# Substitutions in a nanobody modelled against a Runella PqqD family protein

The starting design was a nanobody that sat with its CDR2 along a strand of the target, a PqqD family protein from Runella, and against a neighbouring helix.

Target sequence: MDISPTQKFKLSSNQVSSSLDNETIILNHDAGVYYGLDEVGTLVWEQLQQNPATVEELTKVIVEEFDIDESTCENDIKALLKELMDEKLVEPVY

Starting nanobody: EVQLLESGGGLVQAGDSLRLSCAASGRTSDIYATGWFRQAPGKEREFVAAIRIRTGFTYYADSVKGRFTISRDNAKNTVYLQMNSLKPEDTAIYYCAAQLLSDDGSPVDESAYAYWGQGTQVTVSS

In silico complex, binder last:
Amino acid sequence: MDISPTQKFKLSSNQVSSSLDNETIILNHDAGVYYGLDEVGTLVWEQLQQNPATVEELTKVIVEEFDIDESTCENDIKALLKELMDEKLVEPVY
Amino acid sequence: EVQLLESGGGLVQAGDSLRLSCAASGRTSDIYATGWFRQAPGKEREFVAAIRIRTGFTYYADSVKGRFTISRDNAKNTVYLQMNSLKPEDTAIYYCAAQLLSDDGSPVDESAYAYWGQGTQVTVSS
């Protein structure tokens, strides 16, 4: 399913997270699994902690902080959001 | 086709560390995630850790929380499992597995993985 340019995403309420040294650990209360995010994924996560955001908004934040090609960054963010949604850590806002 | 080769297993004492490697060859660009599973004698195979190759997003079983770290070196098509503070309960055959982009299912579920290595033995004595 393609992600609409106007689609916002938010963090699920069914998790807790802790960030240290530009990495994030996430615990899903319902799963016997915990998750980890690297430096780029952590910044994405932190942005979503503040407000729901679109892929475009997240991409702008990431490319300002990291020296990453914008097209590559956008595709990586889409992939990460899909994976986070599959684990019910992130939800689309309707 | 994808081929997976584990290495790094062995016999250690409780409290020791080991680092397992999983070298992938073949159509490695098709890999979505690489996971580690383990099977102790007489038990069902269980999930240990997984990493999404493109994004670096990682998954860990509760039983290894804070002790094991999965990482990747995409240039070498290799995934590592750093195992610290090993316990006798960690004794098992450790398998790496590859989930393809075309496969369905969560990286924590063994049914999502199409390709498996032959396993490497880890034995932790008390």
């Amino acid at each position: 399913m393609d992600i609409s340019p106007t689609q916002k995403f938010k963090l699920s309420s069914n998790q807790v997270s802790s960030s240290l040294d530009n990495e994030t650990i996430i615990l899903n209360h319902d799963a016997g699994v915990y998750y980890g995010l690297d430096e780029v994924g952590t910044l994405v996560w932190e942005q979503l902690q503040q407000n729901p955001a679109t892929v475009e908004e997240l991409t702008k934040v990431i490319v300002e902080e990291f020296d990453i090609d914008e097209s590559t960054c956008e595709n990586d963010i889409k992939a990460l959001l899909k994976e986070l949604m599959d684990e019910k850590l992130v939800e689309p806002v309707y | 086709e994808v081929q997976l080769l584990e290495s790094g297993g062995g016999l250690v004492q409780a409290g020791d560390s080991l680092r397992l490697s999983c070298a992938a060859s073949g159509r490695t660009s098709d890999i979505y995630a690489t996971g580690w599973f383990r099977q102790a004698p007489g038990k069902e195979r269980e999930f240990v850790a997984a990493i999404r190759i493109r994004t670096g997003f990682t998954y860990y079983a509760d039983s290894v929380k804070g002790r094991f770290t999965i990482s990747r070196d995409n240039a070498k098509n290799t995934v590592y499992l750093q195992m610290n503070s090993l316990k006798p309960e960690d004794t098992a055959i450790y398998y790496c597995a590859a989930q393809l982009l075309s496969d369905d299912g969560s990286p924590v579920d063994e049914s999502a993985y199409a390709y498996w290595g032959q396993g490497t033995q880890v034995t932790v004595s008390s």

All structures and binding changes here were computed from predicted interfaces, and none was measured. Numbering runs sequentially along each chain, and residues belong to the binder unless marked as the target's.

The backbones of T58, Y60 and D62 paired with those of target G36, Y34 and G32. F57 lay between strand and helix, against target Y35, L37, L80, E83 and L84, flanked by T55 and Y59. R52 and R54 formed salt bridges with target E83 and D76, respectively. Each step was built on and compared with the reference, the best design up to that point.

## Step 1: Y32->A and F57->Y

Modelling suggested that, upon Y32->A and F57->Y, the binder lost much of its affinity. Y32 in CDR1 had only grazed target E83, whereas F57 had occupied a largely hydrophobic patch. Burying a hydroxyl there may have been costly, but the variant could not be placed reliably.

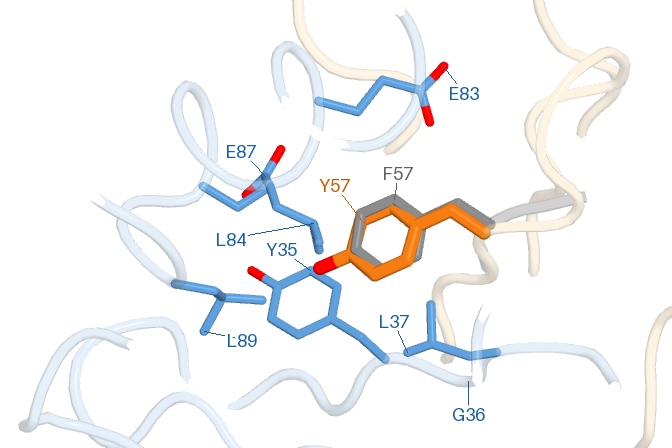
F57->Y near target Y35, L37 and L84, with the old side chain gray, the new one orange and target residues blue. Dashes in these pictures mark polar contacts in a single prediction; some don't hold up in repeat predictions, and the text doesn't count them.

## Step 2: F57->Y and Y59->F

Engagement of the target by the F57->Y, Y59->F variant was predicted to wane sharply. The pair added a hydroxyl at 57 and removed one from the ring that had rested on target Y35 and E87. No dependable pose emerged, and suspicion fell on the substitution shared with step 1.

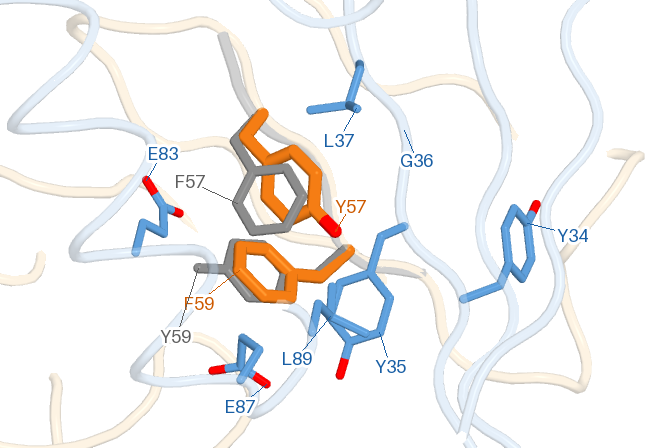
F57->Y and Y59->F, overlaid on the earlier pose, near target Y35, L37 and E87.

## Step 3: T55->V and P107->I

With the binder carrying T55->V and P107->I, affinity was expected to fall steeply. T55 had touched target A79 and L80 and hydrogen-bonded to target E83, while P107 in CDR3 had no lasting contact. Valine keeps threonine's shape without its hydroxyl, a plausible cause, though the binding mode was uncertain.

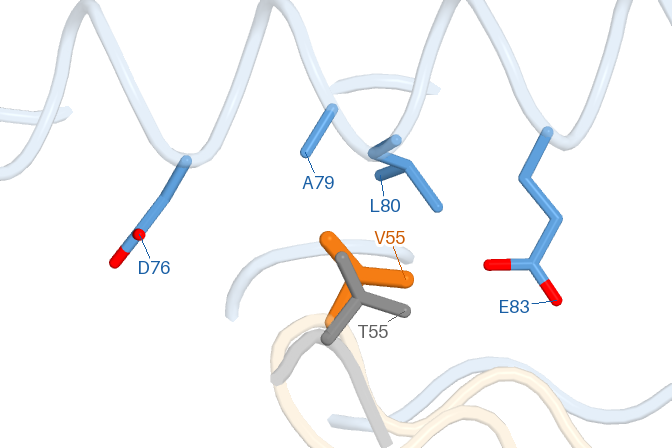
T55->V, overlaid on the earlier pose, beside target A79, L80 and E83.

## Step 4: G56->Y and Y59->R

For the G56->Y, Y59->R variant, predicted affinity fell far below the reference. Y56 merely brushed target G36 and D38. R59 still lay against target Y35 and E87 and added a salt bridge to the latter, while R54 left target N75. These contacts did not explain so large a loss.

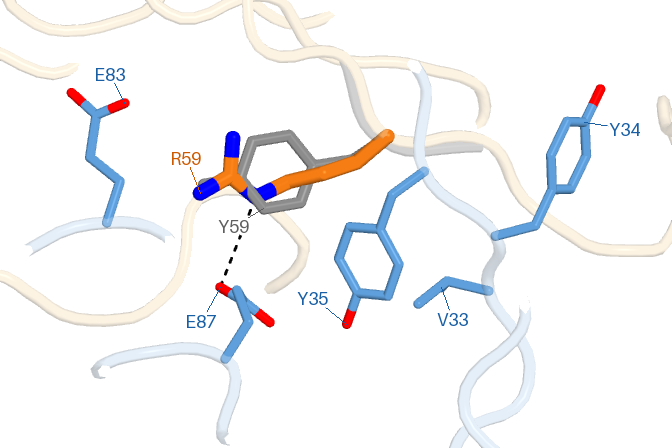
Y59->R among target V33, Y35, E83 and E87.

## Step 5: F57->V and Y59->K

The model suggested that, upon F57->V and Y59->K, the binder lost a great deal of affinity. Both rings that had covered target Y35 were gone, and no convincing complex formed. A small side chain and a flexible, charged one probably could not replace that much aromatic surface together.

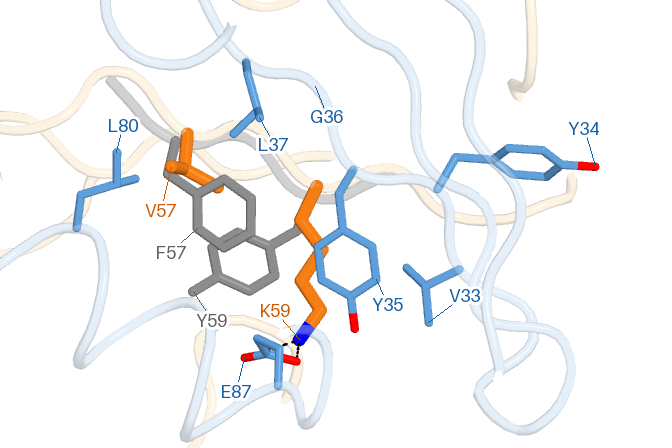
F57->V and Y59->K near target Y35, L37, L80 and E87.

## Step 6: G56->R and F57->I

Engagement by the G56->R, F57->I variant intensified in the model, and it became the reference. Where glycine had skimmed target G36, R56 formed a salt bridge with target D38. I57 gave up target Y35 but held target L37, L80, E83 and L84. R54 also settled against target A79 and hydrogen-bonded to the backbone of target N75. The charge pair, the aliphatic fit or both may have helped.

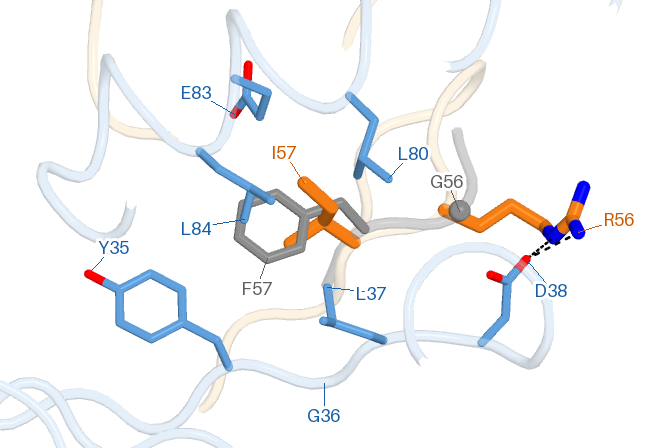
F57->I and G56->R with target L37, D38, L80 and L84.

## Step 7: R52->L and R56->G

Once the binder carried R52->L and R56->G, its computed affinity dropped heavily. L52 still touched target E83, but the salt bridges to target E83 and D38 both vanished, and T55 slipped off target L80. Removing two positive charges together may have suited this acidic surface poorly.

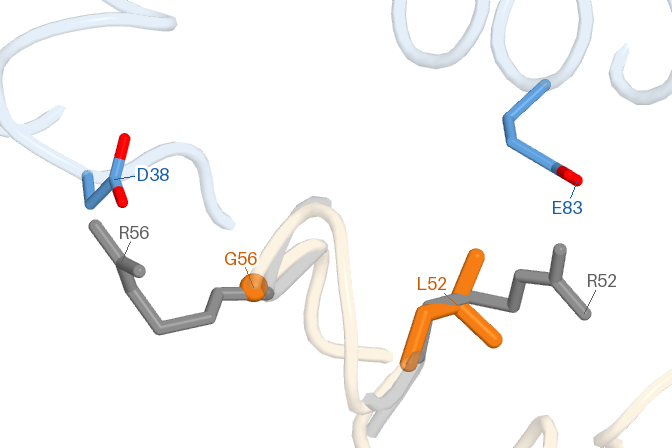
R52->L and R56->G opposite target E83 and D38.

## Step 8: T55->W and D104->K

For the T55->W, D104->K variant, modelled affinity fell far short of the reference. D104 in CDR3 had lacked a stable partner, whereas T55 had sat against target A79 and L80. Tryptophan was probably too bulky so near the helix, although there was no trustworthy pose to check.

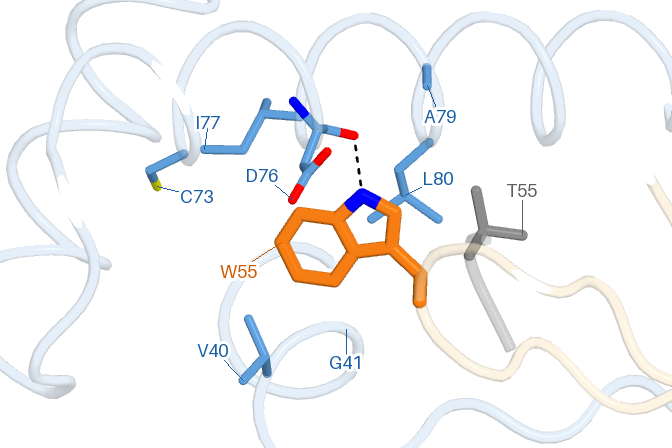
T55->W near target V40, D76, A79 and L80.

## Step 9: R52->L and L101->E

Modelling indicated that, upon R52->L and L101->E, the binder gained affinity, and both were carried forward. L52 again touched target E83 without a salt bridge, and neither residue at 101 made steady contact, so the contacts left the gain unexplained. Evidently R52 was dispensable here, with R56 still present.

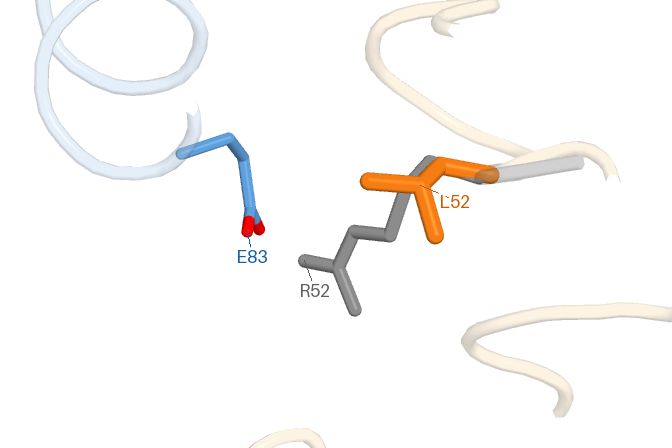
R52->L beside target E83.

## Step 10: R56->Y and I57->Y

Engagement by the R56->Y, I57->Y variant was computed to weaken greatly. In the reference, R56 leaned on target D38, and I57 on target L80, E83 and L84. The variant found no credible placement, consistent with tyrosine fitting poorly at 57, though the change at 56 could have contributed.

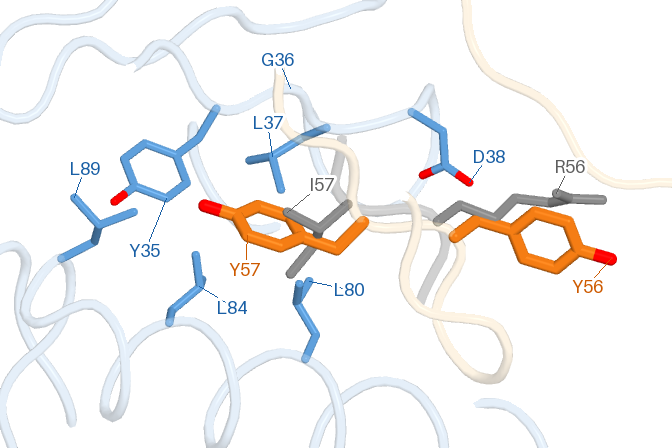
I57->Y and R56->Y near target L37, D38, L80 and L84.

## Step 11: L52->S and D104->R

With L52->S and D104->R in the binder, predicted affinity rose, making this the reference. S52 replaced leucine's packing with a hydrogen bond to target E83. T55 and Y59 also bonded to that carboxylate, with Y59 giving up its bond to target E87. R104 reached target D86 in a new salt bridge. Both substitutions offered partners to the helix's acidic side chains, so neither could take sole credit.

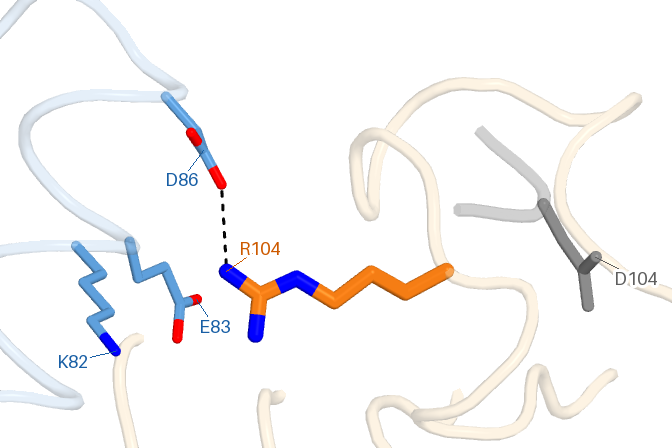
D104->R facing target K82, E83 and D86.

## Step 12: T58->L and Y59->I

For the T58->L, Y59->I variant, expected affinity sank far beneath the reference. L58 preserved the backbone pairing with target G36 but lost threonine's additional hydrogen bond to it. I59 kept target V33 and Y35 yet no longer reached target E83 or E87. Framework contacts rearranged, apparently without making up for the missing hydroxyls and ring.

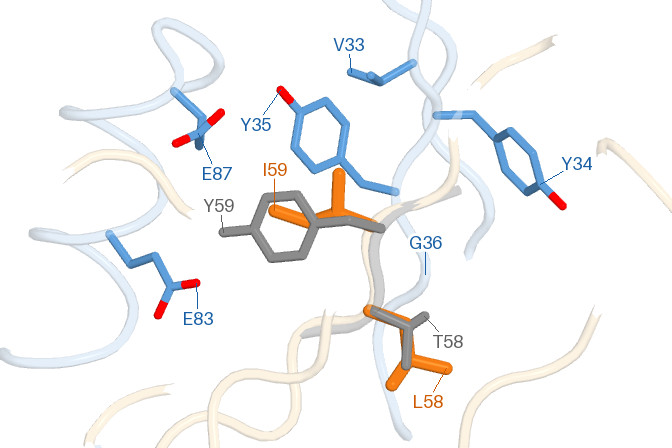
Y59->I and T58->L with target Y35, G36, E83 and E87.

## Step 13: S52->P and I57->K

The calculation suggested that, upon S52->P and I57->K, the binder lost affinity severely. Its position on the target became uncertain. Proline removed a hydroxyl bonded to target E83 and may have distorted CDR2, while lysine would have put a charge among target L37, L80 and L84.

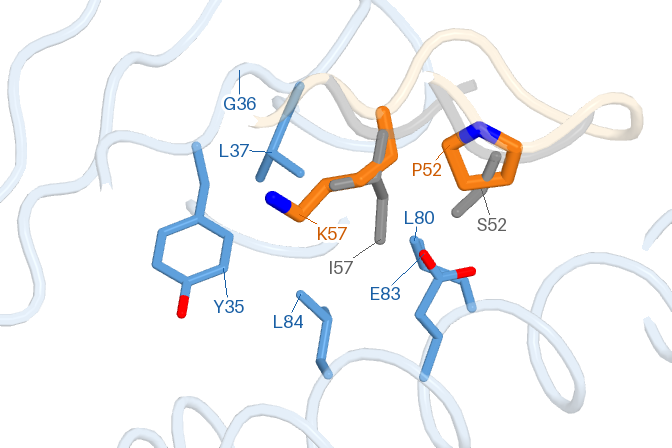
I57->K and S52->P, overlaid on the earlier pose, near target L37, L80, E83 and L84.

## Step 14: R56->H and I57->V

Engagement by the R56->H, I57->V variant was predicted to persist about unchanged, and the reference stood. H56 hydrogen-bonded to target D38 in place of the salt bridge. V57 retained target L37 and E83 but fell short of target L80 and L84. Valine was thus tolerable here, hinting that the loss in step 5 involved Y59->K or the different background.

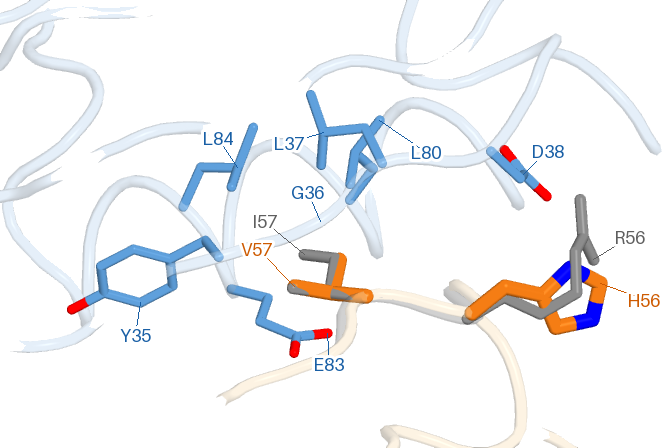
I57->V and R56->H with target L37, D38, L80 and E83.

## Step 15: R54->K and T55->I

When the binder carried R54->K and T55->I, its modelled affinity fell sharply. Despite keeping the charge, K54 lost arginine's hold on target D76 and A79. I55 still touched target A79 and E83, but neither it nor S52 hydrogen-bonded to the latter. A new salt bridge from R104 to target E83 apparently did not compensate.

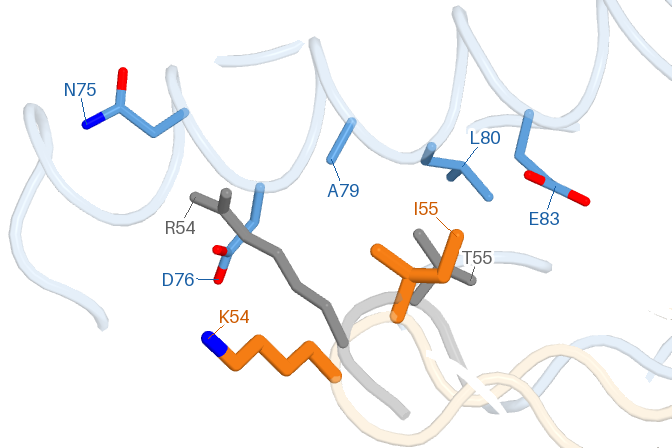
T55->I and R54->K along target D76, A79, L80 and E83.

## Step 16: S52->Y and I57->Q

For the S52->Y, I57->Q variant, computed affinity was far lower than for the reference. No reliable complex was available to inspect. Tyrosine may have crowded target E83 where serine had fitted, and glutamine would have brought a polar amide to the target leucines that I57 had covered.

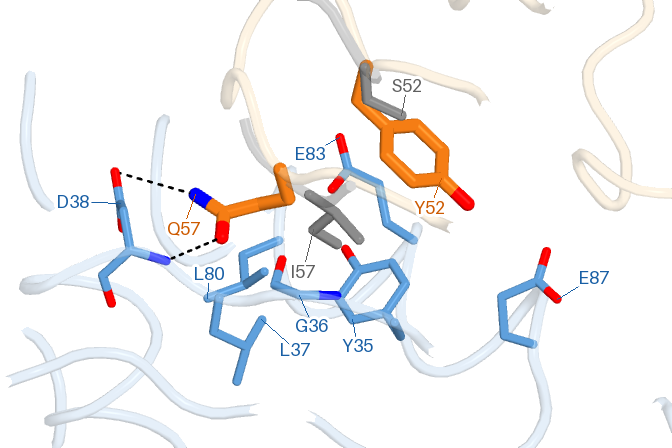
I57->Q and S52->Y near target L37, L80 and E83.

## Step 17: R56->G and R104->L

Modelling suggested that, upon R56->G and R104->L, the binder roughly retained its affinity, and neither substitution was kept. The salt bridges to target D38 and D86 disappeared, leaving G56 grazing target G36 and L104 without a steady partner. The contacts did not explain this tolerance, and the contrast with step 7 suggested that the value of R56 depended on its surroundings.

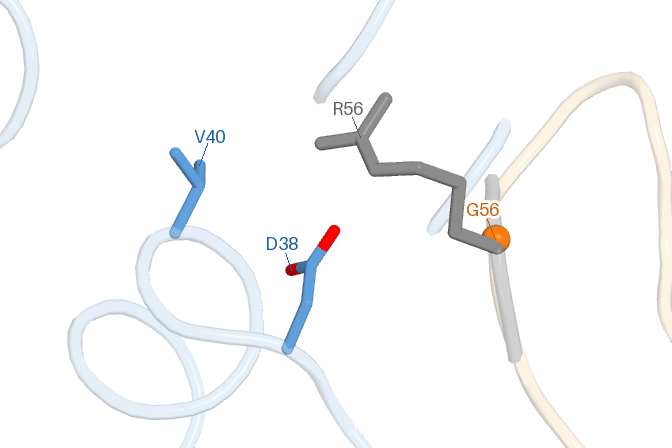
R56->G beside target D38 and V40.

## Step 18: T55->V and I57->Y

Engagement by the T55->V, I57->Y variant waned drastically in the prediction, with no well-defined pose. Valine removed a hydroxyl bonded to target E83, and tyrosine brought a large, polar-tipped ring to the patch around target L37, L80 and L84. Either could have been responsible.

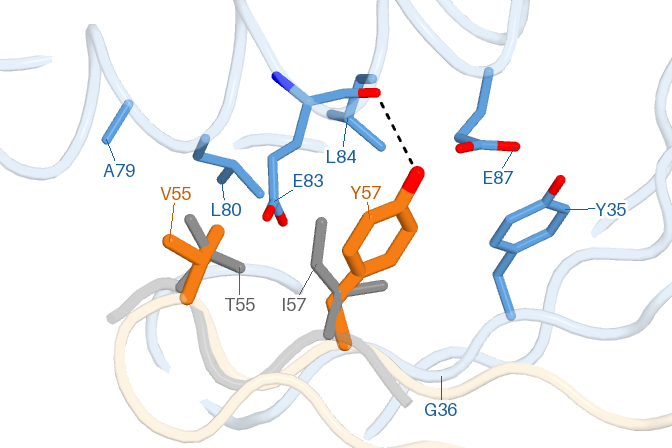
I57->Y and T55->V near target Y35, A79, L80, E83 and L84.

## The best design and what the target favors

The best design came from step 11 and was predicted to bind far better than the start. Its net substitutions were R52->S, G56->R, F57->I, L101->E and D104->R.

Final nanobody: EVQLLESGGGLVQAGDSLRLSCAASGRTSDIYATGWFRQAPGKEREFVAAISIRTRITYYADSVKGRFTISRDNAKNTVYLQMNSLKPEDTAIYYCAAQLESDRGSPVDESAYAYWGQGTQVTVSS

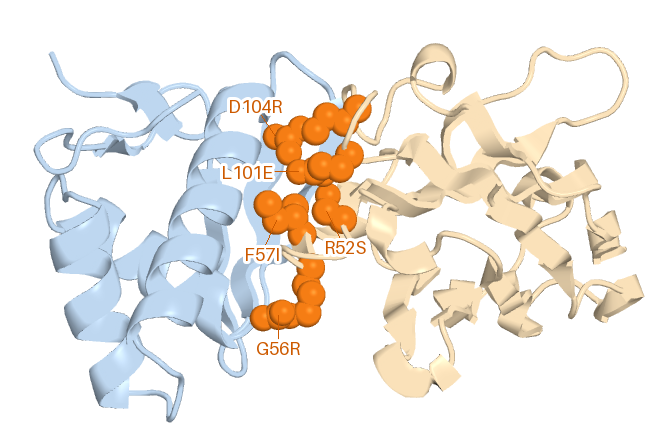
The whole final complex, with the target pale blue, the binder pale orange and side chains that differ from the start as orange spheres.

Since substitutions came in pairs, preferences at single positions remained inferences. The predictions favored an interface carried by CDR2, with the backbones of T58 and Y60 paired to the target strand and a hydrophobic residue at 57 facing target L37, L80 and L84. Isoleucine served there, and phenylalanine and valine were also accommodated.

Around that core, they favored hydroxyls at S52, T55 and Y59, which joined Y32 in hydrogen-bonding to target E83, along with threonine at 58 and arginine at 54 for target D76. Arginines at 56 and 104 complemented target D38 and D86, but could be replaced together at little predicted cost.

The predictions argued against tyrosine, lysine or glutamine at 57, hydrophobic replacements for T55, and giving up tyrosine at 59. Every variant containing one of those changes fared far worse in the model.